Side-chain changes in an antibody against a Xanthomonas LprI-like protein

The target was the lysozyme inhibitor LprI-like N-terminal domain-containing protein of Xanthomonas: MRYILLILTLLGCPALQAAPRCFNPATTAESNACWNDEVGLSQDRLTDYLTAARERAMTVLNVPAEAFDNAQAAWTRYKDLQCGNVRKQWGNATVGPAKAASCIVDLNDQRSHDLWKHYLTYVDRTPSIRPEPALRSGK

The starting antibody Fv had these heavy (HC) and light (LC) chains, each numbered sequentially: VH: QVQLVQSGAEVKKPGASVKVSCKAFGYTFDFYSYHWVRQAPGQGLEWVGWIYLFFDFTRYAQKFQGRVTMTRDTSISTAYMELSRLRSDDTAVYYCAREHPYHPRLLDSWGQGTMVTVSS VL: DIQMTQSPSSVSASVGDRVTIACQASQYISRSLNWYQQRPGKAPQLLIYAGSHLQSGVPSRFSGSGSGTDFTLTINSLQPEDFATYYCQQDLRQPSTFGGGTKLEIK

The two are predicted to dock like this:
């Protein structure tokens, strides 16, 4: 009787895999659906880095929770207003929602990277607490 | 001072639709995300979906995909969840919950719930 | 999806007792775990977030601990208002998933 070695793999979405950009959808509806997903996925990535960064900031780096949270709140407000201005720039153009979503995703990913850089790395060559998050820069 | 007030109980037949409202008081409505969570009688909590109010982006749990729509009307500070093609196992209390301003998916304020009963 | 397993499903206790409630995630969630209290006929209320941080206004007799997959909620010196159902929730990935709940009943 042969035992099958069951290798229990951690069910992990690659937290650092850059999601493909929403490419040439056939319709505006397909473009919007793709961007709904990308916005949500970028927020999932940000939450991972926020949770880890907040913990390290408080326990190791002498940044009080209130100071960390205030910076995040200000950044969240900035994101909404900045990407709201991007949305206004496009008026009633059918591409407008996609432009706003791209703005949100780019800012979320930039914030994840900034949190990684400032809170989740070491001054020596010790591997970082989280992998370096991908950026969507190059647009 | 944050308060979420939901629409009243609904009784529906299988195959019908229901639209639940959630009105916000005591803060700037459109700077937050909202979640919808349901609870069948005697059961636990089940996430239904999320809406990013400022931009009207949504994500839904797979089991509700194609049957649920989440919308908002910022002029009256109200979020909506519509569930179509109702079944008896959709009988539940449906809650709206506000996402924390800077902690995604943390639900720091909840509506009182709306009982939706689906009976044949 | 990340499944959350909560134990026990119910517990009987007296005022002044210490109670612990366990929550296990099906995969690593770091500290992305929240605890909610639900009194009968009421909506859930946030107690603890990020594994161990008390929400504003929550009494210090509540505490949370754990990281990774195994988490606990501890209530020291139970009060009459603590008799409720408690839910854990992971908030790392959508769909955000909840534990099955633990009903805390007066003995």
């Amino acid at each position: 009787m042969r035992y099958i070695l069951l290798i229990l793999t951690l069910l992990g979405c690659p937290a650092l895999q850059a999601a493909p950009r929403c490419f040439n959808p056939a319709t505006t509806a397909e473009s919007n659906a793709c961007w709904n997903d990308e916005v949500g996925l970028s927020q999932d990535r940000l939450t991972d880095y926020l949770t880890a960064a907040r913990e390290r900031a408080m326990t190791v780096l002498n940044v009080p929770a209130e100071a960390f949270d205030n910076a995040q709140a200000a950044w969240t407000r900035y994101k909404d207003l900045q990407c709201g201005n991007v949305r206004k720039q496009w008026g009633n153009a059918t591409v407008g929602p996609a432009k706003a979503a791209s703005c949100i995703v780019d800012l979320n990913d930039q914030r994840s990277h900034d949190l990684w850089k400032h809170y989740l790395t070491y001054v020596d060559r010790t591997p970082s607490i989280r992998p370096e998050p991908a950026l969507r820069s190059g647009k | 001072q944050v308060q979420l007030v939901q629409s009243g109980a609904e009784v529906k037949k299988p195959g019908a639709s229901v639209k639940v409202s959630c009105k916000a008081f005591g803060y700037t409505f459109d700077f937050y995300s909202y979640h919808w969570v349901r609870q069948a009688p005697g059961q636990g909590l089940e996430w239904v979906g999320w809406i990013y109010l400022f931009f009207d982006f949504t994500r839904y749990a797979q089991k509700f995909q194609g049957r649920v729509t989440m919308t908002r009307d910022t002029s009256i500070s109200t979020a909506y969840m519509e569930l179509s093609r109702l079944r008896s196992d959709d009988t539940a209390v449906y809650y709206c919950a506000r996402e924390h301003p800077y902690h995604p998916r943390l639900l720091d304020s909840w509506g009182q719930g709306t009982m939706v009963t689906v009976s044949s | 999806d990340i499944q959350m397993t909560q134990s026990p499903s119910s517990v009987s206790a007296s005022v002044g007792d210490r109670v612990t409630i366990a929550c296990q995630a099906s995969q690593y969630i770091s500290r992305s775990l929240n605890w909610y209290q639900q009194r009968p006929g009421k909506a859930p209320q946030l107690l603890i977030y990020a594994g161990s941080h008390l929400q504003s206004g929550v009494p210090s007799r509540f505490s949370g601990s754990g990281s990774g997959t195994d988490f606990t909620l501890t209530i020291n010196s139970l009060q009459p208002e603590d008799f409720a159902t408690y839910y854990c929730q992971q908030d790392l990935r959508q769909p955000s998933t909840f534990g099955g709940g633990t009903k805390l009943e007066i003995k």

All structures and effects on binding were computed, and none was tested by experiment.

The first variant combined HC R59Y, LC H53Y and LC D91Y. HC Arg59 had formed a salt bridge with target Asp44, LC His53 had rested on target Met58, and LC Asp91 had grazed target Thr47. Predicted recognition of the target was far poorer. No reliable complex emerged, and the removed salt bridge was only one possible cause.

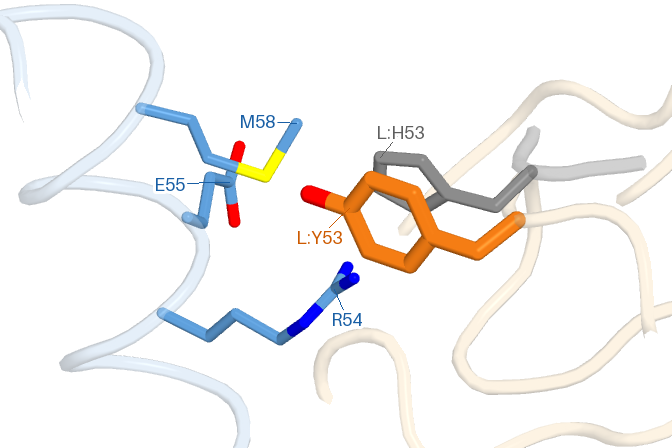
LC H53Y beside target Arg54, Glu55 and Met58, with the old side chain gray, the new one orange and the target's residues blue. In every panel, a dashed line is a polar contact in that particular model; the text goes by what most predictions agree on, which may be fewer bonds.

HC F57H altered a ring lying against target Asn36, Val39, Ala101 and Ile104. Modeled binding was greatly diminished. The antibody could not be placed with confidence, but this largely nonpolar patch probably suited a polar imidazole poorly.

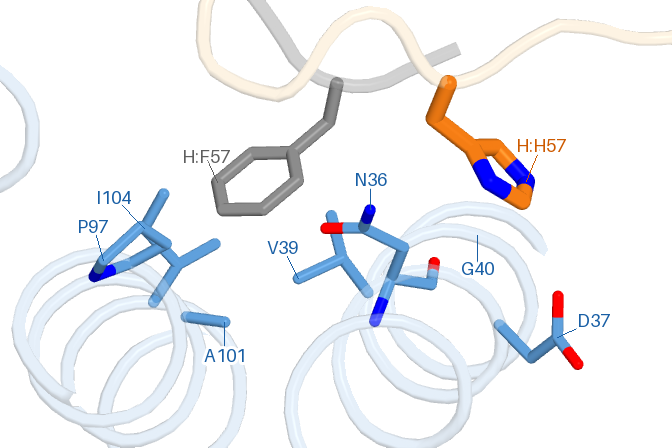
HC F57H among target Asn36, Val39, Ala101 and Ile104.

HC T58L came with LC S32H and LC H53R. HC Thr58 had made a backbone hydrogen bond with target Asn36, LC Ser32 had hydrogen-bonded to target Thr51, and LC His53 had met target Met58. The variant was predicted to rank far below the baseline, still the starting design. Its binding geometry was uncertain, and no single change could be blamed.

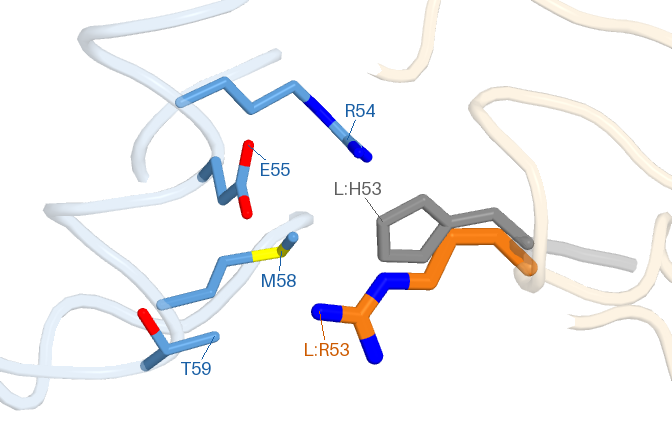
LC H53R near target Arg54, Glu55 and Met58.

Next came HC P101L, LC R31K and LC S32L. HC Pro101 had brushed target Thr76, LC Arg31 had formed a salt bridge with target Glu55, and LC Ser32 had bonded to target Thr51. The computed hold on the target was looser. The new contacts were unresolved, although leucine could not have kept serine's side-chain hydrogen bond.

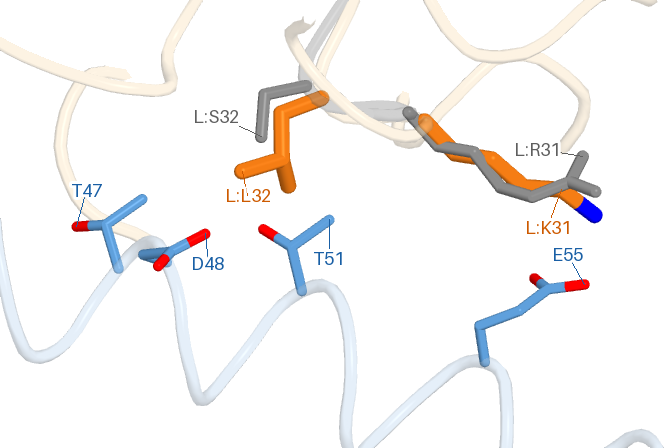
LC R31K and S32L, superimposed on the earlier pose, near target Thr51 and Glu55.

HC F57A removed the ring that had covered target Asn36, Val39, Ala101 and Ile104. The change was predicted to destabilize binding. No dependable structure resulted, but the alanine and histidine variants together suggested a need for nonpolar bulk, with a polar ring costing more than an empty space.

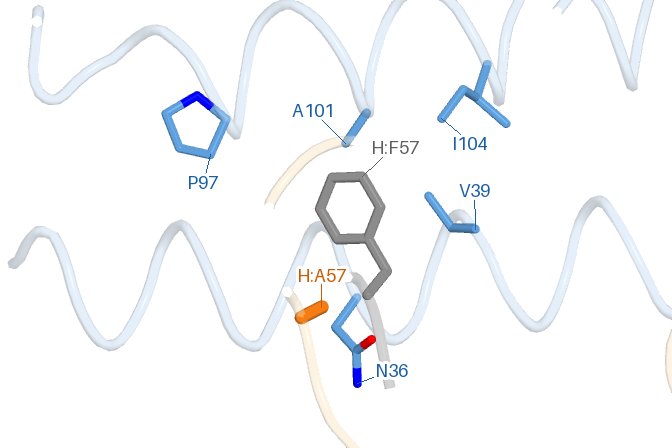
HC F57A facing target Asn36, Val39, Ala101 and Ile104.

HC H103A shortened a residue that had no lasting contact with the target. Carrying it, the antibody was improved in predicted binding and became the baseline. The alanine also stayed clear of the target. Elsewhere, HC Phe54 reached target Leu81, HC Tyr102 left target Gln72, and HC Arg105 lost its hydrogen bonds to target Gln43 and Thr47. These shifts did not explain the gain.

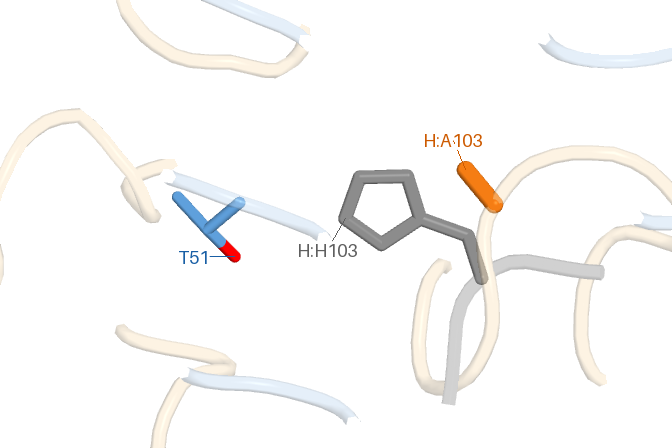
HC H103A with target Thr51.

HC F31Y, D56F and Y102K were then made together. HC Phe31 had lain against target Thr76 and Arg77, HC Asp56 had skimmed target Arg87, and HC Tyr102 had contacted target Asp69 and Ala73. Predicted recognition was better, and all three changes were carried forward. HC Tyr31 lay on target Asp80, Leu81 and Gly84, while HC Phe56 only grazed target Asn36. HC Lys102 touched target Ala73 and hydrogen-bonded to target Asn70, and HC Phe54 moved toward target Arg87 and Lys88. Losing an acid and gaining a base may have suited this carboxylate-rich surface, but no change was isolated.

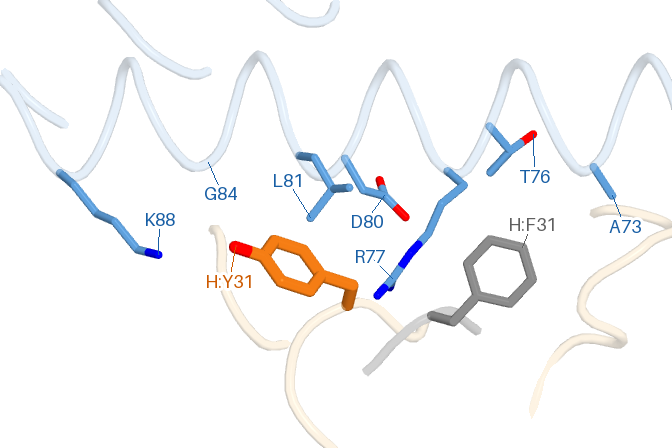
HC F31Y beside target Thr76, Arg77, Asp80, Leu81 and Gly84.

LC L92Y enlarged a residue resting on target Thr47. Modeled binding was diminished. The tyrosine nevertheless hydrogen-bonded to target Asp48 and touched target Thr51, and LC Arg93 reached target Asp44, so the contacts offered no clear reason for the loss.

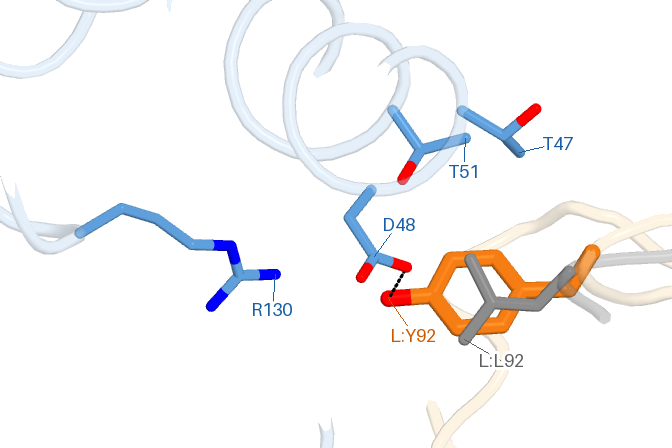
LC L92Y near target Thr47, Asp48 and Thr51.

Another variant joined LC L92Y to HC Y31D and HC L107F. LC Leu92 had touched target Thr47, HC Tyr31 had covered target Asp80, Leu81 and Gly84, and HC Leu107 had made no persistent contact. It was expected to bind far less well than the baseline. The complex was poorly defined, but repulsion between HC Asp31 and target Asp80 may have added to the cost of LC L92Y.

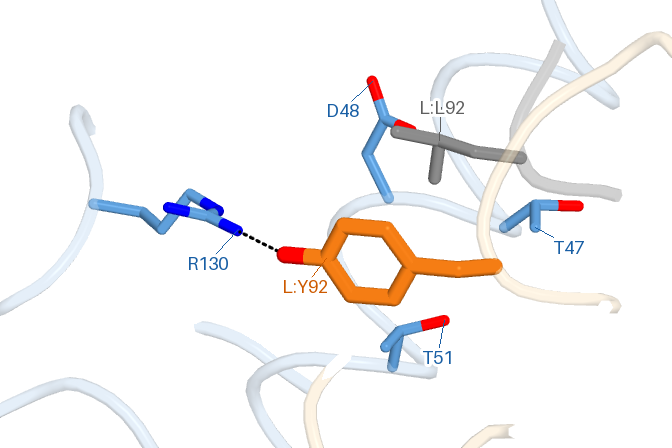
LC L92Y with target Thr47, Asp48, Thr51 and Arg130.

HC W50H, HC F55V and LC L92A each reduced a hydrophobic side chain. HC Trp50 had met target Gln43, HC Phe55 had sat on target Cys83, Gly84, Ala100 and Ile104, and LC Leu92 had met target Thr47. The predicted hold was much looser. No trustworthy arrangement was found, and lost nonpolar surface was a plausible shared cause.

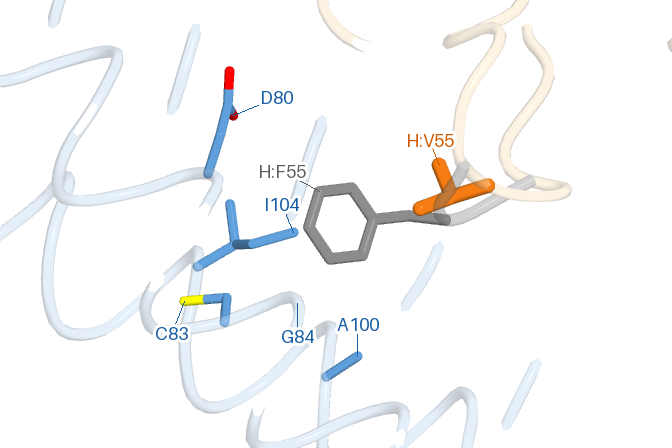
HC F55V, superimposed on the earlier pose, against target Cys83, Gly84, Ala100 and Ile104.

HC F54K was combined with LC H53L and LC Q94V. HC Phe54 had contacted target Gly84, Arg87 and Lys88, LC His53 had rested on target Met58, and LC Gln94 had brushed target Asp44. The set was predicted to stabilize binding and entered the baseline. HC Lys54 formed a salt bridge with target Asp80, LC Leu53 spanned target Met58 and Ala65, and LC Val94 remained peripheral. HC Pro101 settled on target Ala73 and Thr76, although HC Tyr31, Phe57 and Lys102 lost contacts with target Asp80, Ile104 and Asn70, respectively. The new charge pair and the nonpolar contact around target Met58 could both have contributed.

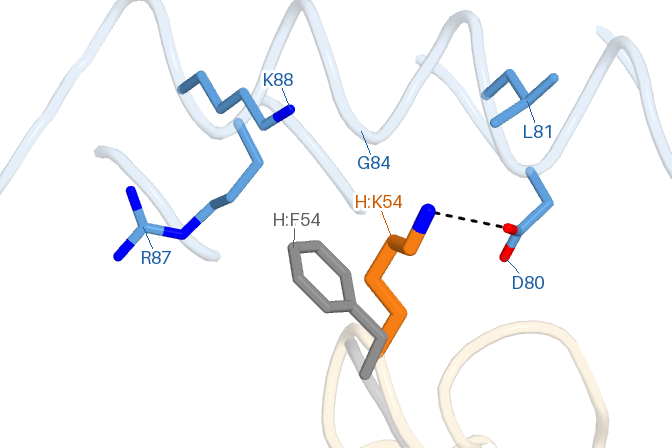
HC F54K among target Asp80, Gly84, Arg87 and Lys88.

HC Y31D, K54I and K102G replaced residues that had, respectively, touched target Leu81, paired with target Asp80 and leaned on target Asp69. With these changes, the antibody was impaired in computed binding. HC Asp31 made no stable contact, HC Ile54 touched target Asp80 without a salt bridge, and HC Gly102 only skimmed the surface. LC Tyr49 also lost its hydrogen bond to target Asp69. Weaker charge complementarity was a likely reason.

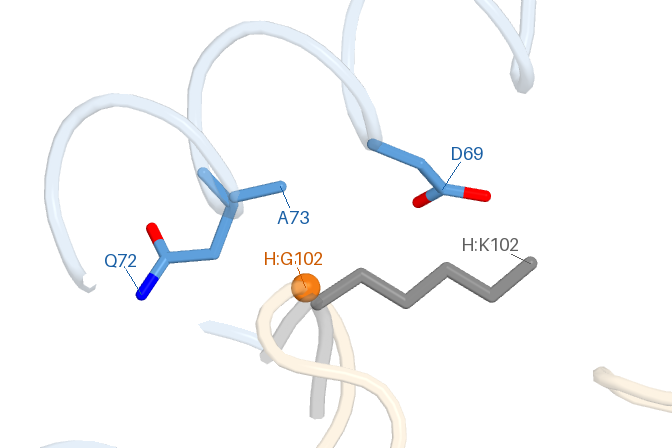
HC K102G beside target Asp69, Gln72 and Ala73.

HC Y52R was made with LC S32M and LC Y49L. HC Tyr52 had hydrogen-bonded to target Asp80 and lain on target Ile104, while LC Ser32 and the framework residue LC Tyr49 had bonded to target Thr51 and Asp69, respectively. Predicted recognition was far poorer. No clear binding mode remained, perhaps because all these hydroxyl groups disappeared together.

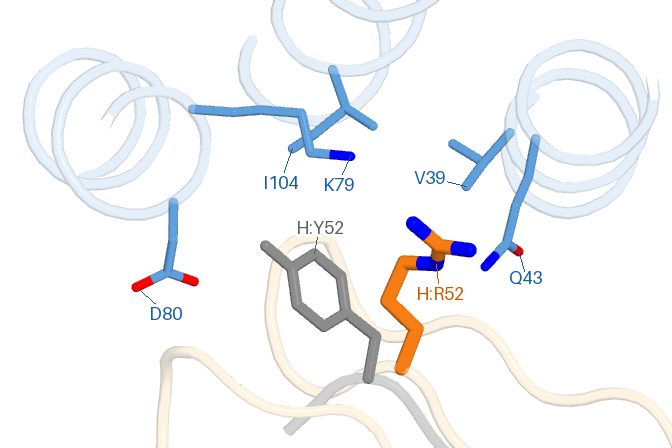
HC Y52R, superimposed on the earlier pose, near target Lys79, Asp80 and Ile104.

HC Y31F, HC R59E and LC S32D were examined together. HC Tyr31 had touched target Leu81, HC Arg59 had engaged target Asp44 and the backbone of target Gly40, and LC Ser32 had bonded to target Thr51. Modeled binding was sharply diminished. Contacts could not be assigned, but HC Glu59 would probably have repelled target Asp44.

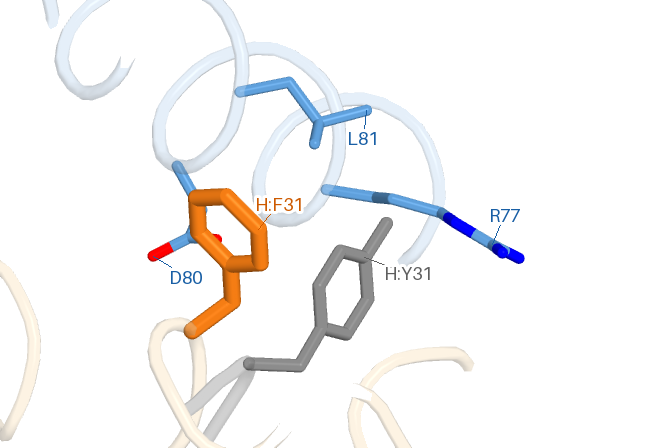
HC Y31F, superimposed on the earlier pose, near target Arg77, Asp80 and Leu81.

HC D30K and HC Y31V accompanied LC R93G. HC Asp30 had grazed target Asp80, HC Tyr31 had touched target Leu81, and LC Arg93 had formed a salt bridge with target Asp48. The variant was predicted to rank alongside the baseline and was not kept. None of the new residues held a contact, but HC Tyr32 reached target Arg77 and Asp80, possibly compensating.

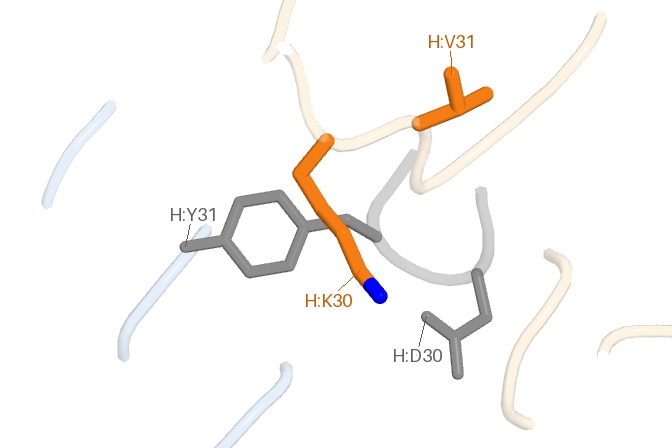
HC Y31V and D30K, with the earlier antibody superimposed on the new pose.

HC R105I was combined with LC S32A and LC R93K. HC Arg105 and LC Ser32 had hydrogen-bonded to target Thr47 and Thr51, respectively, and LC Arg93 had paired with target Asp48. The computed hold was about the same, and the baseline stood. These polar interactions vanished while HC Pro104 gained contact with target Thr47, suggesting that they had offered little net benefit.

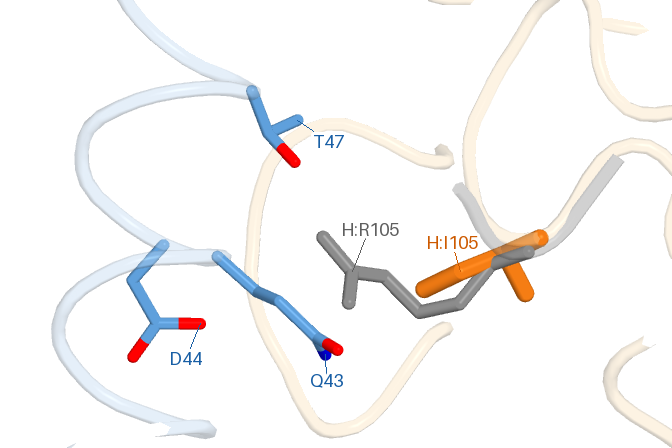
HC R105I near target Gln43, Asp44 and Thr47.

The best design overall carried HC F31Y, F54K, D56F, Y102K and H103A with LC H53L and Q94V. Its interface was modeled with confidence, and it was predicted to bind far better than the starting antibody. Its sequence was: VH: QVQLVQSGAEVKKPGASVKVSCKAFGYTFDYYSYHWVRQAPGQGLEWVGWIYLKFFFTRYAQKFQGRVTMTRDTSISTAYMELSRLRSDDTAVYYCAREHPKAPRLLDSWGQGTMVTVSS VL: DIQMTQSPSSVSASVGDRVTIACQASQYISRSLNWYQQRPGKAPQLLIYAGSLLQSGVPSRFSGSGSGTDFTLTINSLQPEDFATYYCQQDLRVPSTFGGGTKLEIK

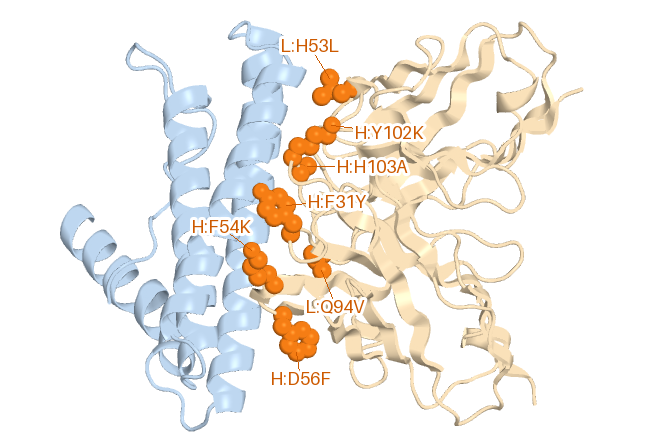
The final complex, with the target pale blue, the antibody pale orange and the side chains that differ from the start as orange spheres.

Taken together, the predictions favored an aromatic core of HC Tyr52, Phe55 and Phe57 over the target's helical surface around Val39, Cys83, Ala100, Ala101 and Ile104. The evidence was firmest for HC Phe57, the only one of these changed alone. Around that core, they favored basic side chains facing the target's acids, with HC Arg59 at Asp44, HC Lys54 at Asp80, HC Lys102 at Asp69 and LC Arg31 at Glu55. They also favored alanine over histidine at HC 103 and, on evidence from combined changes, leucine at LC 53 and a small neutral residue at LC 32.

The predictions disfavored smaller or more polar replacements in the core, tyrosine at LC 92, and combinations that put acids near target Asp44 or Asp80. The polar contacts of HC Arg105 and LC Arg93 appeared dispensable, so an added hydrogen bond or salt bridge was not in itself a sign of better predicted binding.